A three-helix minibinder against a Parcubacteria HIT family protein

The binder covered a surface made mostly of loops, with a hydrophobic patch on and around a short helix at one end, a group of histidines near the middle, and an exposed lysine at the other end. The target was a HIT family protein from the Parcubacteria group, possibly a single domain of it. All structures and outcomes here came from computer prediction, and none was measured in a lab.

Target sequence: MASNTKEPVHEKREECIFCAIAARSIPAEVVYEDENIIAFLDIHPHAPAHTVVIPKTHAATLLDLPEKDLQPLFTAVKKITRALLAAVAADGMTIGINHGKAAGQAIPHLHVHLMPRFRGDGGGSLHSVVRNVPQEPLEKLAARVRESLQSLS

Starting binder, 78 residues: SDEDEEEKERELAEARRRLRELIRRARRARSPEELFELYYEILSVLEEHGNEELIDENEEDVSELFRELMREIRRERR

Backbone model:
Amino acid sequence: MASNTKEPVHEKREECIFCAIAARSIPAEVVYEDENIIAFLDIHPHAPAHTVVIPKTHAATLLDLPEKDLQPLFTAVKKITRALLAAVAADGMTIGINHGKAAGQAIPHLHVHLMPRFRGDGGGSLHSVVRNVPQEPLEKLAARVRESLQSLS
Amino acid sequence: SDEDEEEKERELAEARRRLRELIRRARRARSPEELFELYYEILSVLEEHGNEELIDENEEDVSELFRELMREIRRERR
């Protein structure tokens, strides 16, 4: 009798290391898995238990992720964050996504970094990652953003 | 400032040197496990520096290394 325990079918890319990890074709220290999401320890961590959370379906960025997978992703991020804070007695967490090459995304598969933070760890905040002070008044920029959002259906 | 720009250029030059060495080691890897670890390290260095030029410069090598990794993994599964 054939087993019905096979993983659900998700969109995959043959040339994606995270798709290969999600398929368990490449070993990783997996700390969480459900129907839609898998998370594993980064093997070049920036903090104790630095964790990477990915959708099993291939989506290059947040903009490419199907709507139905948004809630499973961030529900998992919330759960894993709570577990990491307890597991390593962290004082906080840096949660981040590099969106696009200009922000440093080198792997075109949406991944959320969870990096436990400790008092005195020498790290900065998201405010220190980017320095590009706007030259336009905030009112003008806000109007442009609102117009852009209105054009979306 | 001039000091910030020079420091960034020094860091970029060191990253390029490190990436070249990692790629050379990956091409000489003796096992899929070693190739995977080096491949992942290359990706980690690229994301750590957050520099689009570094990503673009190494994109072809990164693609080729991944294809080799998958070939080695498939060969072992047979």

In the starting design, binder F36, Y39, L43, F66, M70 and I73 lay over the patch around target I17 and I26. Binder Y40, E41 and S44 met the target loop from D42 to H44, while binder E47 hydrogen-bonded to target H111 and the backbone of A106 and I107. On the binder's third helix, D56 and E59 formed salt bridges with target K101. Each design was made from the best design so far and compared with it.

Following E41H, predicted binding to the target was enhanced. This position on the binder's second helix packed against target H44 both as glutamate and as histidine. An imidazole ring offers a flatter, usually uncharged surface to a neighboring histidine, which may explain the gain, though the contact partner did not change. H41 was carried forward.

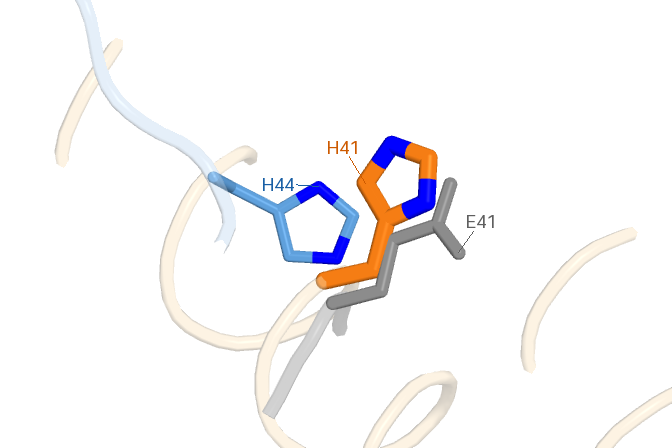
E41H beside target H44, with the old side chain in gray, the new one in orange and target residues in blue. In every panel, a dashed line is a polar contact in that particular model; the text follows the consensus of the predictions, so the two can differ.

The next design combined E47V, E59D and R77F, and it appeared in the model to impair binding severely. The binder could no longer be placed on the target with confidence, so there were no reliable new contacts to read. Before the change, binder E47 had hydrogen-bonded to target A106, I107 and H111, E59 had paired with target K101, and R77 had bonded to the backbone of target R24 and S25. Valine and phenylalanine side chains cannot make such bonds, and aspartate has a shorter reach than glutamate. Any of these losses could have contributed, and the design was dropped.

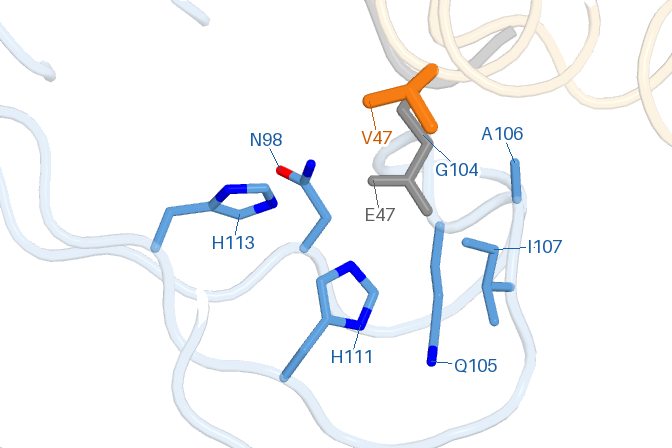
E47V, shown with target A106, I107, H111 and nearby residues.

The predicted effect of L43Y on binding was positive. Leucine at this second-helix position had packed on target I107, and tyrosine kept that contact while also reaching target F18. Nearby, binder E47 exchanged its bond to the backbone of target I107 for one to H113. The larger ring probably filled the space between the target's hydrophobic side chains more fully. Y43 was kept.

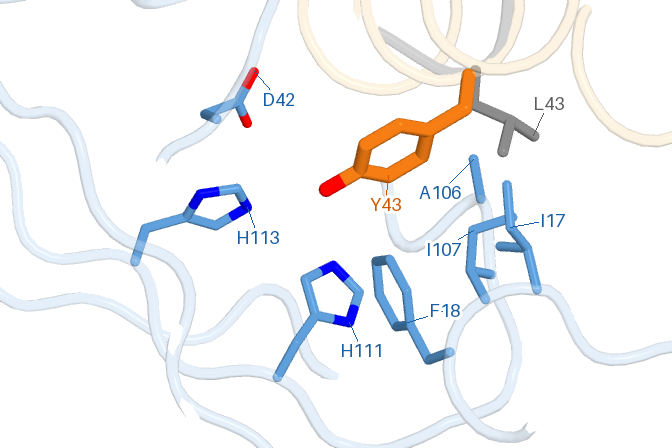
L43Y among target I17, F18, I107 and their neighbors.

For L46Y, the prediction was a setback. Both side chains packed on target A106, so the ring found no new partner, and binder I55 lost its contact with target G104. The extra bulk may have hindered the neighboring helix from settling against this loop. The binder retained L46.

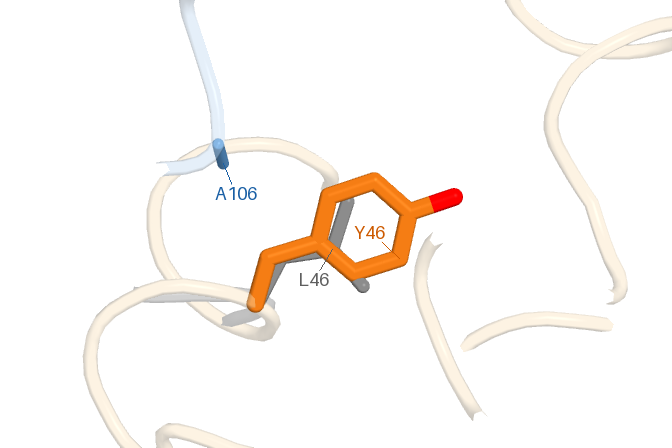
L46Y next to target A106.

Following F36I, Y40L and E47T, predicted binding was reduced. Binder I36 still touched target I26 and reached P27, but left I17 and I43. Binder L40 packed on target I17 and I43 without the tyrosine's hydrogen bond to D42. Binder T47 only grazed the target, giving up the bonds to A106, H111 and H113. A few packing contacts appeared elsewhere, but they apparently did not make up for the smaller side chains and lost bonds. None of the mutations was kept.

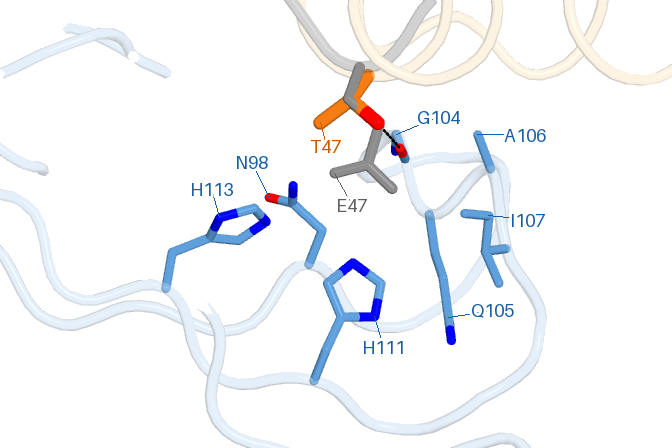
E47T, shown with the target loop from G104 to I107 and with H111 and H113.

Y39F, I55G and E59D were modeled together, and they appeared to impair binding greatly. Binder F39 packed on target I17 just as tyrosine had. Glycine at binder position 55, however, gave up the packing on target K101, G104 and A106, and D59 no longer formed the salt bridge to K101. Glycine also tends to destabilize helices. The damage therefore probably arose around the lysine, although the shares of I55G and E59D could not be separated. The design was set aside.

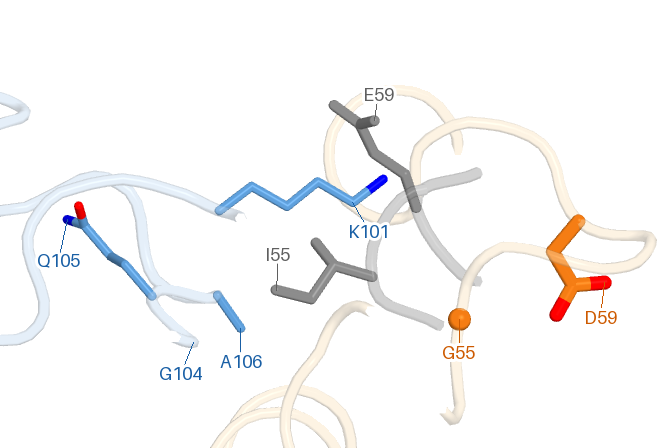
I55G and E59D near target K101, G104 and A106.

The combined effect of Y39L, V62A and S63R on predicted binding was positive. Binder L39 kept the contact with target I17, position 62 had no lasting target contact before or after, and R63 just brushed target E15, which serine had not reached. Around them, binder F36 gained target I21, and binder Y43 traded target F18 for I17 and A106. Binder E47 lost its bond to target H113, and R67 lost its packing on target E15. Smaller side chains may have let the helices sit differently on the hydrophobic patch, and arginine suits an acidic neighbor, but no single mutation could be credited. All three were carried forward.

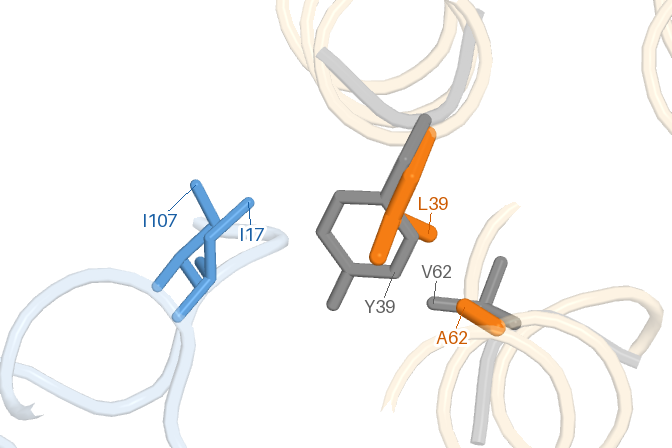
Y39L and V62A, shown with target I17 and I107.

D2N came out as a neutral change in the prediction. The residue sat at the start of the binder's first helix and made no stable contact with the target in either form, so removing its charge had little to act on. D2 stayed.

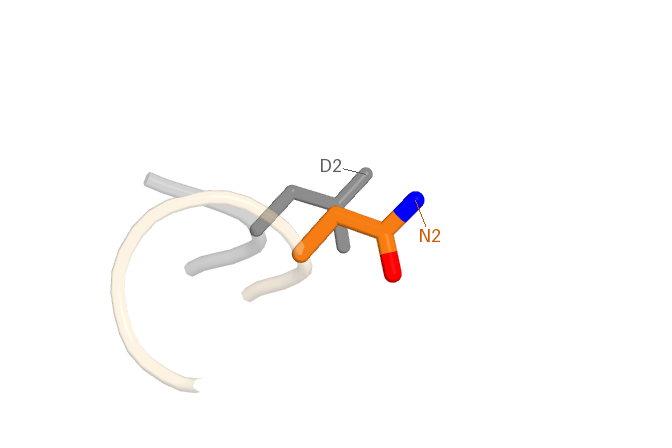
D2N, with no target residue close enough to be drawn.

Following F36R, L39M and E48Q, modeled binding was reduced. Binder R36 touched target I26 and P27 but lost I17 and I21, while M39 and Q48 made only faint contact with target I17 and H46, respectively. Binder Y40 shifted toward target I17 and I21 and lost its hydrogen bond to D42. Binder R63 gained a salt bridge to target E15, but this was not enough. A charged side chain plausibly suited the isoleucine patch less well than an aromatic ring, though it was not tested alone. These mutations were discarded.

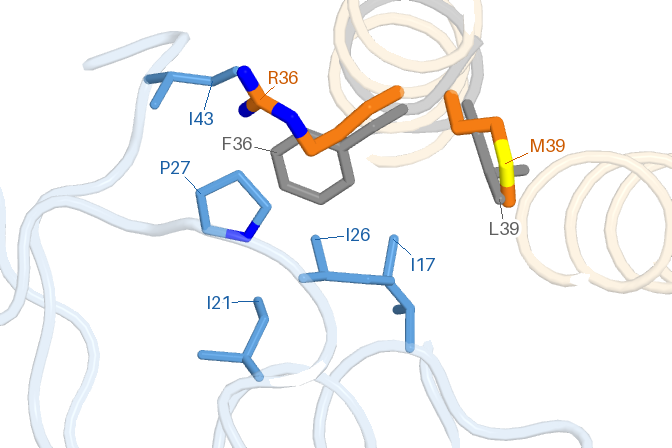
F36R and L39M by target I17, I21, I26 and P27.

When D56N was modeled, it appeared to leave binding essentially unaffected. The salt bridge from this third-helix position to target K101 became a hydrogen bond. A neutral polar partner seemed sufficient here, perhaps because binder E59 still supplied a negative charge. The best design so far kept D56.

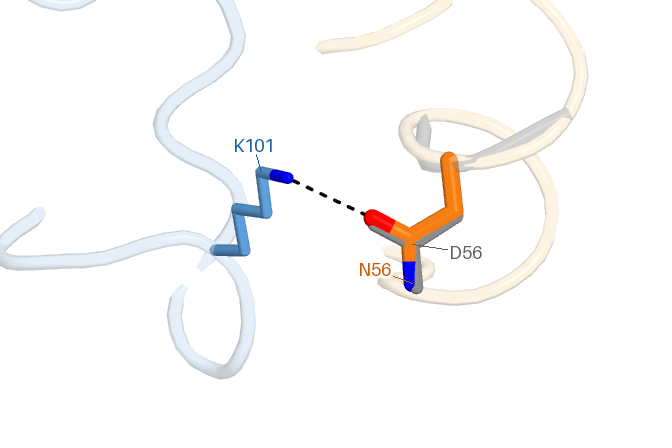
D56N beside target K101.

The predicted effect of E52R on binding was neutral. Both residues packed against target K101, and glutamate had not formed a salt bridge with it. The tolerance of a charge reversal suggested that this contact relied on the side chain's carbon stem more than its tip. The mutation was not adopted.

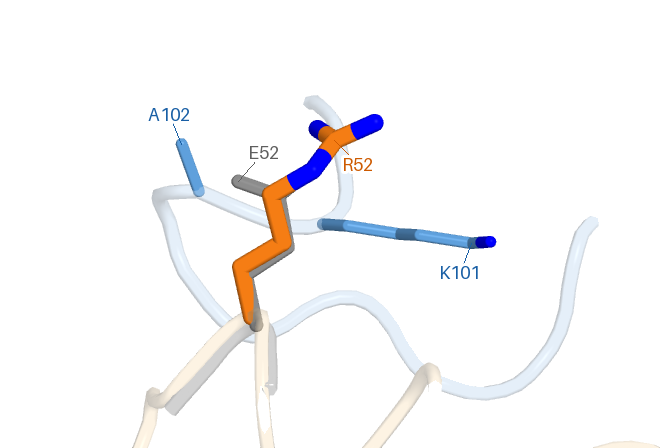
E52R near target K101 and A102.

R74A also amounted to a neutral change in the model. Neither arginine nor alanine held a contact with the target from this spot late in the third helix, so shortening the side chain removed nothing from the interface. R74 remained.

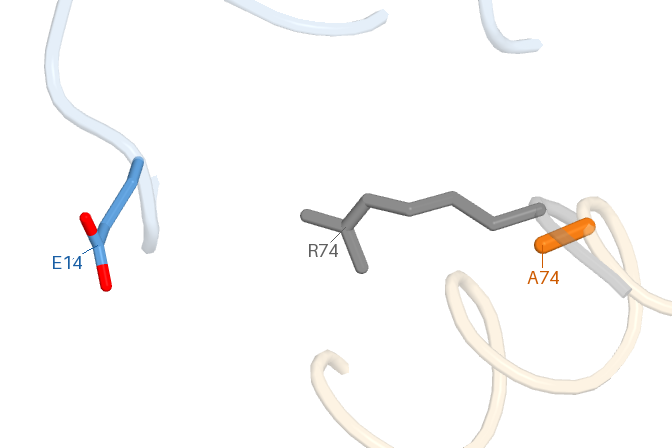
R74A, shown with target E14.

Following E52L, F66L and M70V, predicted binding was weaker. Binder L52 still packed on target K101. Binder F66 had spanned target E14 through I17 as well as A20, whereas leucine lost E14 and A20. Binder V70 gave up methionine's packing on target A20 and I26 and only skimmed E14. New contacts, including a salt bridge from binder R74 to target E14, did not compensate. Thinner coverage of the hydrophobic patch was the likeliest cause, and the design was dropped.

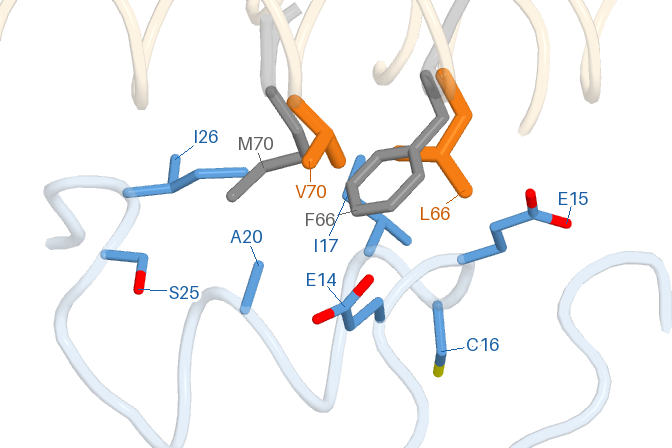
F66L and M70V facing target E14 to I17, A20 and I26.

Modeled together, I55L, R63T and F66W appeared to impair binding severely. Binder L55 kept target K101 and A106 but lost G104, and T63 lost the slight contact with target E15. Binder W66 hydrogen-bonded to the backbone of target E14 and E15 and extended to I26, while binder M70 lost its own contact with I26. Tryptophan may have displaced its neighbor, but these modest changes did not clearly explain so large a drop. None was retained.

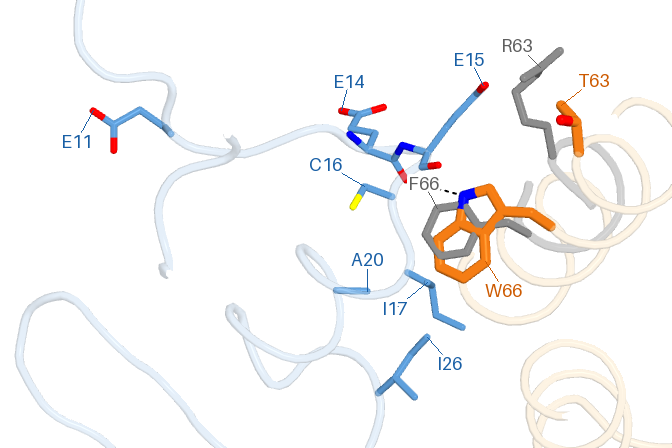
F66W and R63T near target E14, E15, I17, A20 and I26.

The effect of H41E, Y43L and F66W on predicted binding was negative. The first two mutations restored starting residues: binder E41 still packed on target H44, and L43 kept target I17 and I107 but lost A106. Binder W66 again bonded to the backbone of target E14 and reached I26, while M70 lost target I26 and L39 lost target I17. Undoing two earlier gains could account for the result by itself, so the tryptophan's part remained uncertain. The best design so far was unchanged.

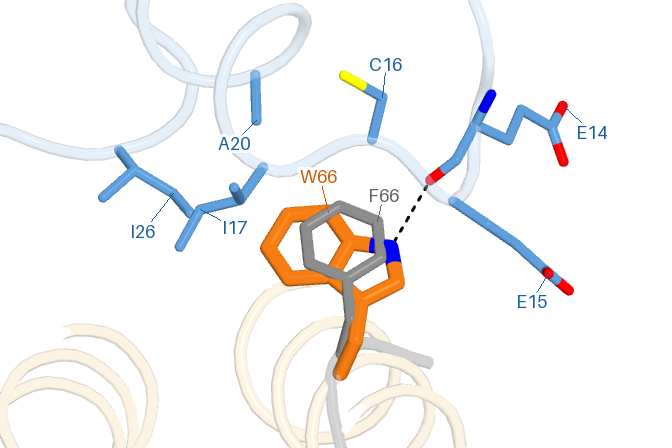
F66W against target E14 to I17, A20 and I26.

For E37T, E47T and M70F, the prediction was a large setback. Binder position 37 touched target I43 and H44 only lightly in either form. Binder T47 lost glutamate's hydrogen bonds to target A106, I107 and H111, and F70 held no lasting contact where methionine had packed on target A20 and I26. Binder R63 gained a salt bridge to target E15 and L69 reached target I26, but weakening two separate parts of the interface probably outweighed this. The design was dropped.

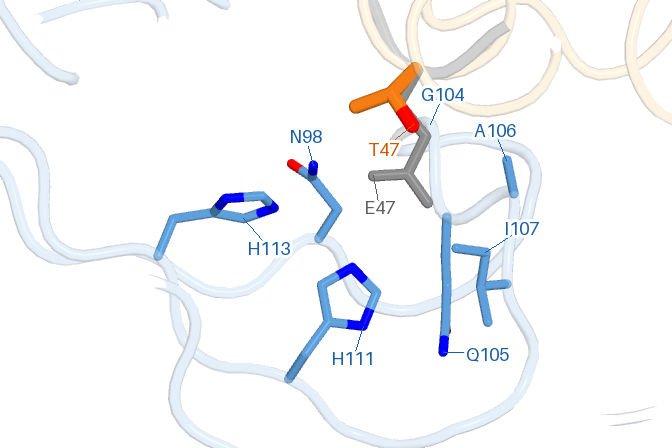
E47T near target Q105, A106, I107, H111 and H113.

The best design overall was the one that added Y39L, V62A and S63R to E41H and L43Y. It was predicted to bind far better than the starting design, and its interface was modeled with confidence.

Final binder: SDEDEEEKERELAEARRRLRELIRRARRARSPEELFELLYHIYSVLEEHGNEELIDENEEDARELFRELMREIRRERR

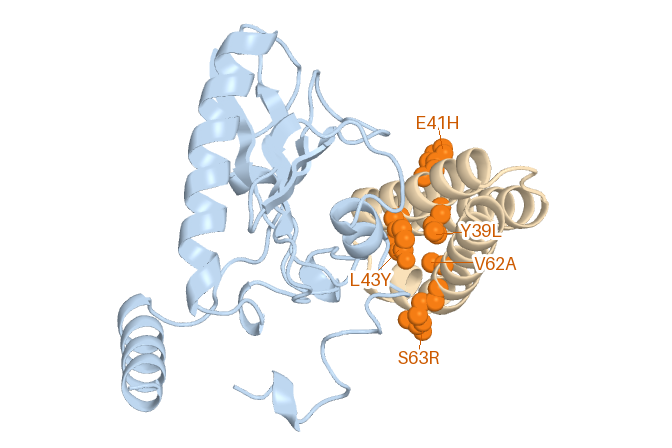
The final complex, with the target in pale blue, the binder in pale orange and the side chains that differ from the start as orange spheres.

The predictions favored broad hydrophobic coverage of target I17, A20, I21 and I26, supplied by binder F36, L39, F66, M70 and I73. In the middle, they favored binder Y43 against target I107 and H41 against target H44, the two gains shown by single mutations. They also favored a long, acidic side chain at binder position 47, able to reach target H111 and the backbone of A106 and I107. Every design that shortened it fared worse, though always alongside other mutations. Binder Y40 added a hydrogen bond to target D42. Around target K101, the favored arrangement had binder I55 for packing and E59 for a salt bridge, while binder positions 52 and 56 tolerated the single substitutions tried, as did 2 and 74.

The clearest thing to avoid was tyrosine at binder position 46, which lowered predicted binding on its own. Evidence from combined mutations also weighed against isoleucine or arginine at 36, glycine at 55, aspartate at 59, and valine or phenylalanine at 70. Neither leucine nor tryptophan at 66 appeared in an improved design, so phenylalanine remained the best-supported choice there.